# Mutating a minibinder against a bacterial HEPN domain-containing protein

The target was a bacterial HEPN domain-containing protein: MTNISLAQSYLTKAKKRLKILDVLMSEAAYSDVIREAQEIVEPALKGMLRHVGIEPPHWHDVGGLLLEHRDRFPEPVLAHLEEMAAISTWLRKERELSFSGDLDFIPTAEYTLEDARKAIEGAILSVRLAEAVIPWPER

The starting binder was: SKLDEKIKELEKEGYTPVMAVQADNKKGNFLLLIIFKKPGEEPKAIAYIVEKNLKIEVIIMPYKSIYDILNQ

Every structure and effect described here was predicted computationally, not measured.

## A23→F/E51→K/I56→V

In the starting binder, the first baseline, A23 (strand 1) had no consistent partner, E51 (strand 3) grazed target R128, and I56 (strand 4) rested against target H80. When modeled, these mutations appeared to impair binding. The variant could not be placed reliably on the target. Lysine near R128 may have been repelled, and valine offers H80 less surface, but neither change was tested alone.

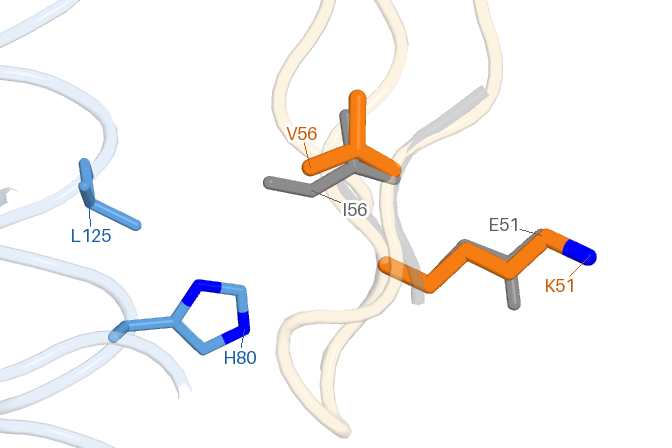
I56→V and E51→K overlaid on the baseline pose near target H80 and L125, with old side chains gray, new ones orange and target residues blue. Throughout, dashed lines are the polar contacts of just the one model drawn; the description keeps to bonds found in a majority of the models.

## V21→R/E51→G

Binder V21, on strand 1, only brushed target D22, as E51 did target R128. The resulting complex was predicted to be looser than the baseline's. No dependable pose emerged to explain why. Arginine should suit a neighboring aspartate, but any such benefit did not show in this pairing.

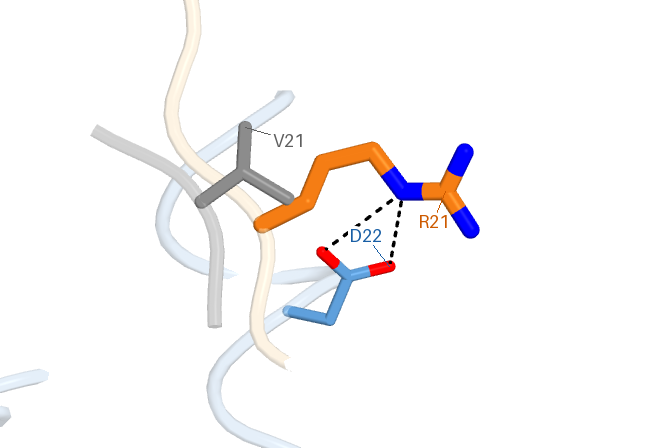
V21→R beside target D22.

## V21→R/D24→E

The same arginine near target D22 was paired with a mutation of binder D24, a strand 1 residue without a lasting contact. The predicted outcome was a large gain of affinity, and this became the baseline.

Binder R21 lay against target D22 and formed a salt bridge with it, while the retained E51 gained a backbone hydrogen bond to target R128. E24 found no steady partner. The salt bridge is a plausible contributor, but R21 had also been in the previous, losing variant, so the accompanying mutations evidently mattered.

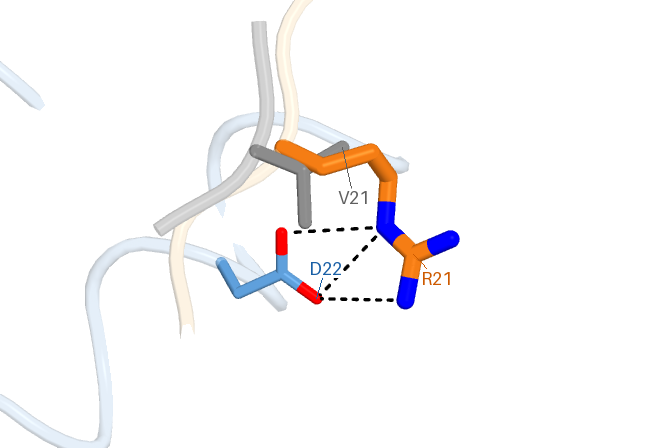
V21→R with target D22.

## Q22→R/V50→D/E51→Y

Binder Q22 (strand 1) had a backbone hydrogen bond to target D22 and touched I120 and I124. On strand 3, V50 contacted target I124 and R128, and both V50 and E51 had backbone hydrogen bonds to R128. Mutating all three greatly loosened the binder's predicted grip. No convincing complex remained, possibly because two new charges faced nonpolar target side chains, which cannot replace the water a charge loses on burial.

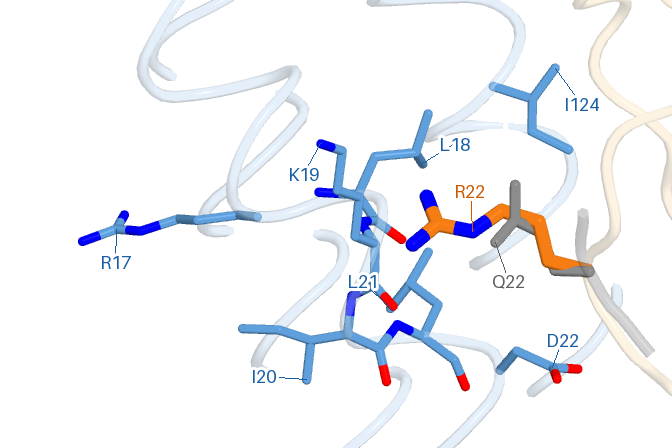
Q22→R overlaid on the baseline pose near target L18, L21, D22 and I124.

## K52→Q

Binder K52, on strand 3, leaned on target R128. Glutamine here appeared to weaken binding in the model. Q52 kept that contact and also reached target R139, so the contacts did not explain the loss.

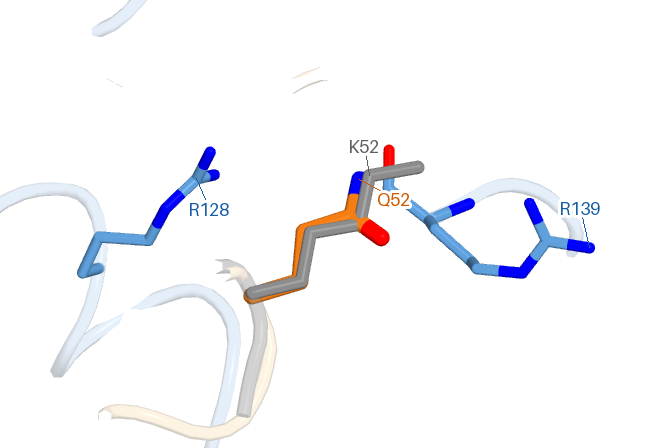
K52→Q with target R128 and R139.

## V50→R

This mutation changed only binder V50, which sat against target I124 and R128. The complex was predicted to be far looser than with the baseline, and the binder had no reliable placement. A long cationic side chain probably fitted poorly on a nonpolar patch next to another arginine.

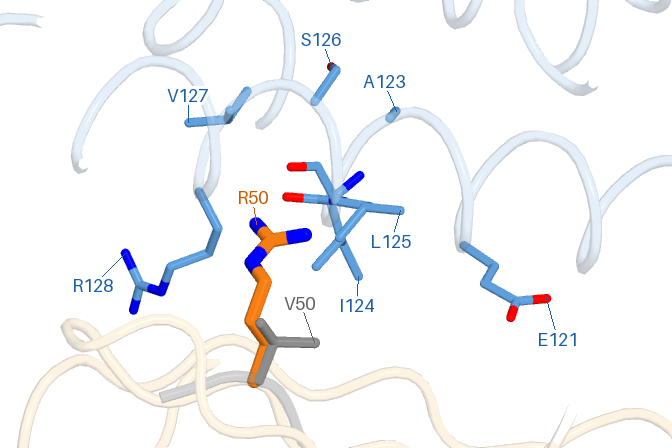
V50→R overlaid on the baseline pose near target I124, L125 and R128.

## Q22→P

Binder Q22 touched target D22, I120 and I124, with a backbone hydrogen bond to D22. For proline, the prediction was a large gain of affinity, and it joined R21 and E24 in the baseline.

P22 lost the hydrogen bond but nestled against target L21, D22 and I120. Elsewhere, binder A20 reached target R117, V50 reached target L125, and L54 gained a backbone hydrogen bond to target H80. Binder G28 and F30 let go of target R128. Proline often disrupts strands, but here its rigid, nonpolar ring may have suited the patch and reseated the sheet.

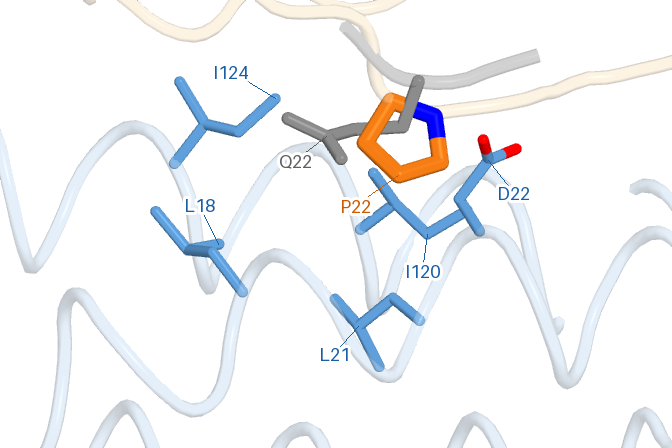
Q22→P among target L18, L21, D22, I120 and I124.

## F30→L/Y48→W/L54→G

Binder F30 (strand 2) touched target L18 and K19, and Y48 (strand 3) touched target E121. L54 (strand 4) sat among target P76, V77, H80, R128, L129 and A132. These mutations loosened the modeled grip.

L30 and W48 each reached more target residues, both including I124, whereas G54 kept only its backbone hydrogen bond to target H80. Emptying the leucine's pocket may have outweighed the additions, though the effects were not separated.

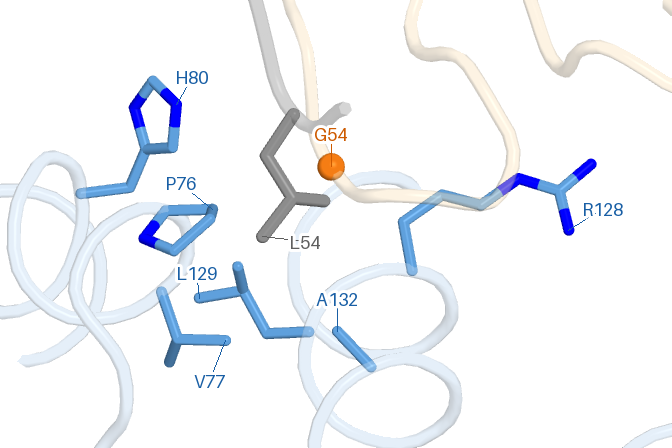
L54→G with target P76, V77, H80, R128, L129 and A132.

## N29→D/L31→W

On binder strand 2, N29 hydrogen-bonded to target R128 and L31 skimmed target I124. Modeling suggested that the pair severely impaired binding. No trustworthy pose was found. Aspartate would seem to suit an arginine neighbor, so the bulk of tryptophan is a suspect, but an unproven one.

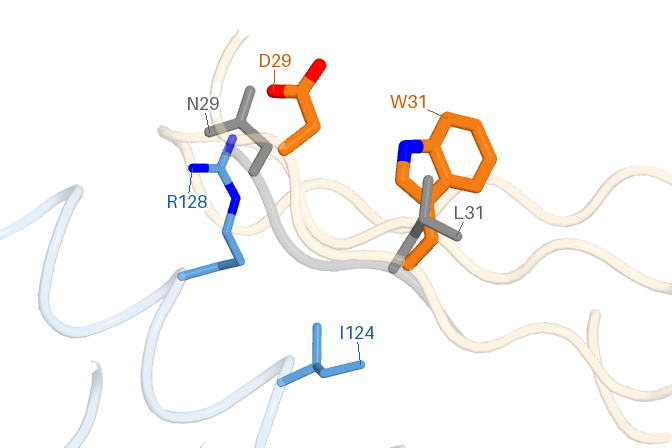
N29→D and L31→W overlaid on the baseline pose near target I124 and R128.

## V18→S/M19→T/L54→V

Binder V18 and M19, on strand 1, made glancing contact with target L113, while L54 filled the pocket around target H80 and L129. The complex was expected to be looser than the baseline's.

S18 and T19 remained marginal. V54 touched only target H80 and L129 and lost its backbone hydrogen bond. Valine was perhaps too short for the pocket, although the strand 1 mutations may have contributed.

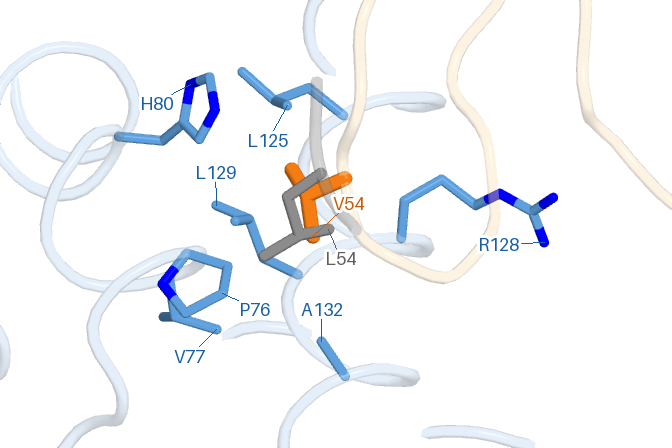
L54→V near target P76, V77, H80, L129 and A132.

## P22→D/V50→K

Binder P22 rested on target L21, D22 and I120, and V50 on target L125 and R128. The predicted outcome was a large loss of affinity, with no credible docked arrangement. Both mutations plausibly introduced repulsion: aspartate beside target D22, and lysine beside target R128.

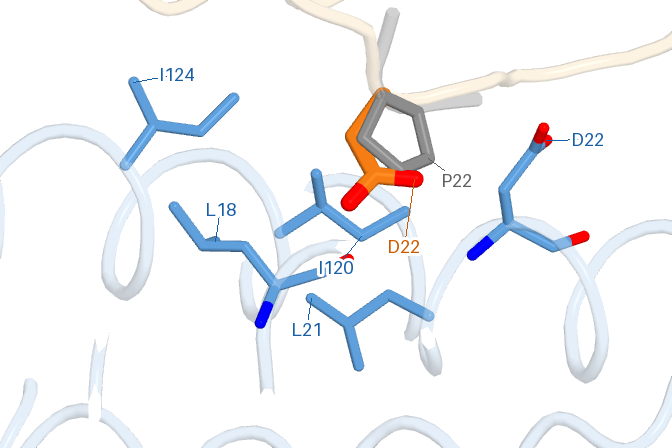
P22→D overlaid on the baseline pose near target L21, D22 and I120.

## L54→K

Here only binder L54 changed, in its pocket between the target helices carrying H80 and L129. The computed grip loosened sharply, and the variant could not be positioned with confidence. Lysine has the length to enter, but its charge was probably unwelcome in a mostly nonpolar site bordered by target R128.

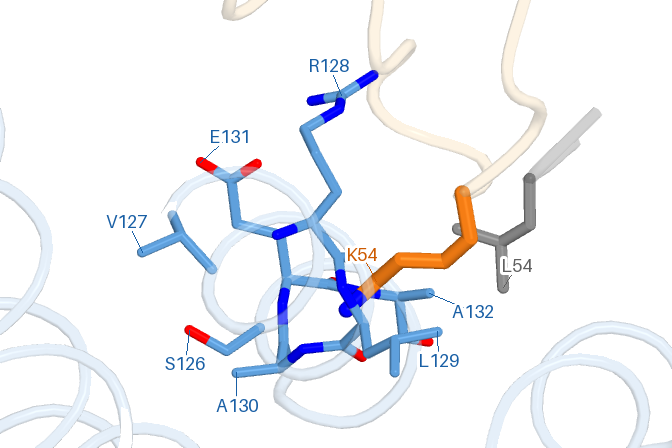
L54→K overlaid on the baseline pose near target R128, L129 and A132.

## P17→R/R21→D/L32→Q

On binder strand 1, P17 grazed target L113 and R21 formed the salt bridge with target D22. L32 (strand 2) lay across target R117, I120 and E121. In the model, this combination appeared to impair binding greatly.

There was no reliable pose to inspect. D21 presumably turned attraction into repulsion, and Q32 put a polar amide into a packing position, but neither could be blamed individually.

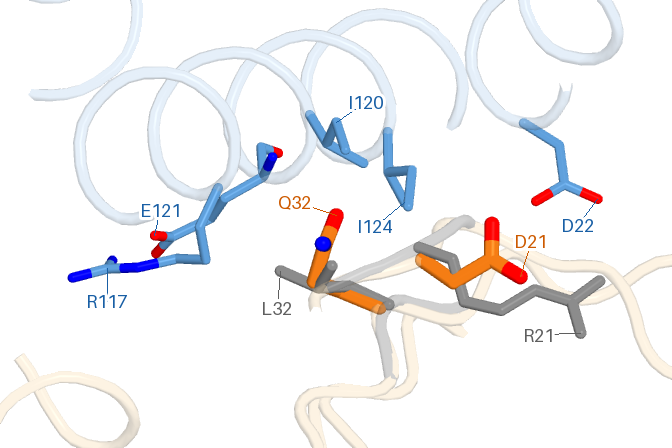
L32→Q and R21→D overlaid on the baseline pose near target D22, R117, I120 and E121.

## L3→R/Y48→H/L54→M

Binder L3, on helix 1, touched target R117 and E121. Y48 also touched target E121, and L54 occupied its pocket. The complex was predicted to be much looser than the baseline's.

R3 formed a salt bridge with target E121 but came close to the like-charged R117. H48 hydrogen-bonded to target E121. M54 lost target V77, A132 and the backbone hydrogen bond to H80. Repulsion and poorer pocket filling may have outweighed the new polar bonds.

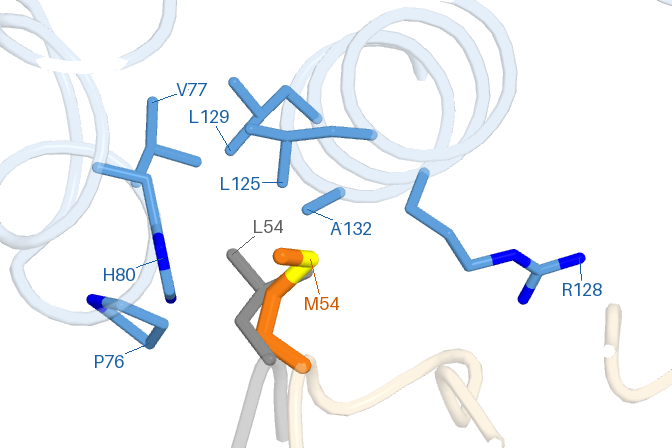
L54→M near target P76, V77, H80, L129 and A132.

## N29→T/V50→I/E51→G

All three binder residues met target R128: N29 through a hydrogen bond, V50 through packing and a backbone hydrogen bond, and E51 only faintly. V50 also touched target L125. The prediction was a gain of affinity, and all three mutations entered the baseline.

T29 lay against target R128, G51 made a backbone hydrogen bond to it, and I50 added target I124 to the valine's contacts. Isoleucine keeps valine's strand-friendly β-branching and adds a carbon, which may have filled the patch better. The credit belongs to the set, especially as G51 had earlier appeared in a losing variant.

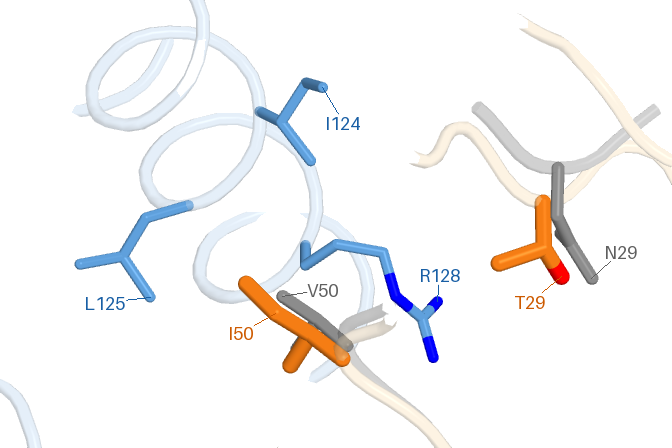
V50→I and N29→T with target I124, L125 and R128.

## F30→I/I50→M

Binder F30 now spanned target K15, L18, K19 and I124, while I50 covered target I124, L125 and R128. Mutating both greatly loosened the predicted grip.

I30 lost both target lysines and M50 lost target I124. Binder T29 and I56 also came away from target R128 and H80, respectively. Hydrophobicity alone was apparently insufficient, and the ring's reach, the branched shape at 50, or both probably mattered.

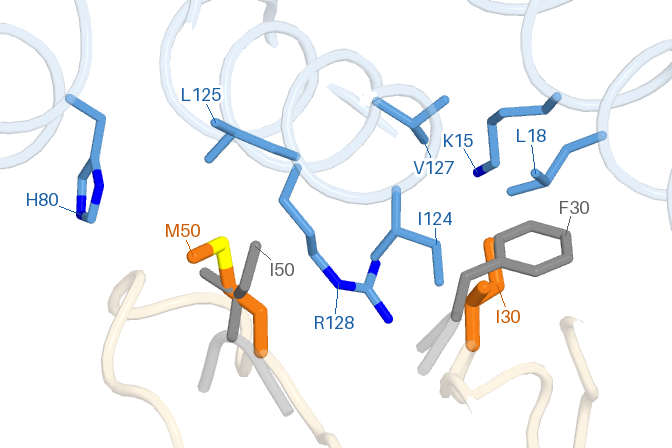
F30→I and I50→M near target K15, L18, I124, L125 and R128.

## The final design and what the target favors

The best design carried V21→R/Q22→P/D24→E/N29→T/V50→I/E51→G and was predicted to bind far better than the start, with a confidently modeled interface.

Its sequence was: SKLDEKIKELEKEGYTPVMARPAENKKGTFLLLIIFKKPGEEPKAIAYIIGKNLKIEVIIMPYKSIYDILNQ

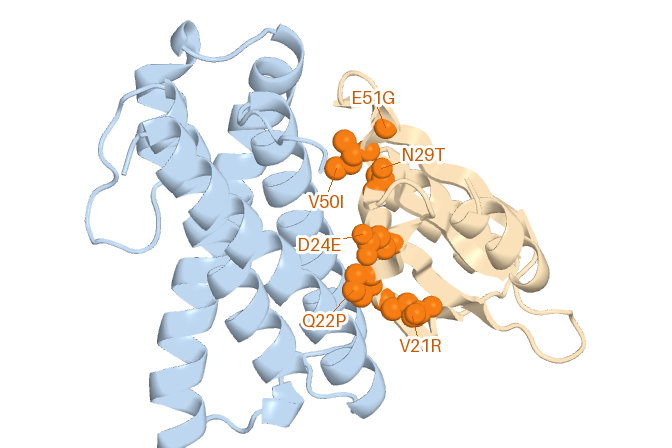
The final complex, with the target pale blue, the binder pale orange and side chains that differ from the start as orange spheres.

The predictions favored a binder sheet laying well-fitted nonpolar side chains against the target's helices. Leucine at binder position 54 suited the pocket around target H80 and L129, and every variant replacing it fared worse. Position 50 did best with a β-branched residue, isoleucine or valine, facing target I124, L125 and R128. Proline at 22, against target L21 and I120, was the only mutation to improve predicted binding by itself.

With less certainty, since they were changed only in combinations, the predictions also favored arginine at binder position 21 opposite target D22, phenylalanine at 30 over target L18, and L3, L32 and Y48 along the target's R117–E121 stretch. Backbone hydrogen bonds to target R128 and H80 accompanied this packing.

They disfavored charges at binder positions 22, 50 and 54, and acidic residues facing target D22. Extra contacts were no guarantee of better predicted binding, particularly when the pocket around binder position 54 was left underfilled.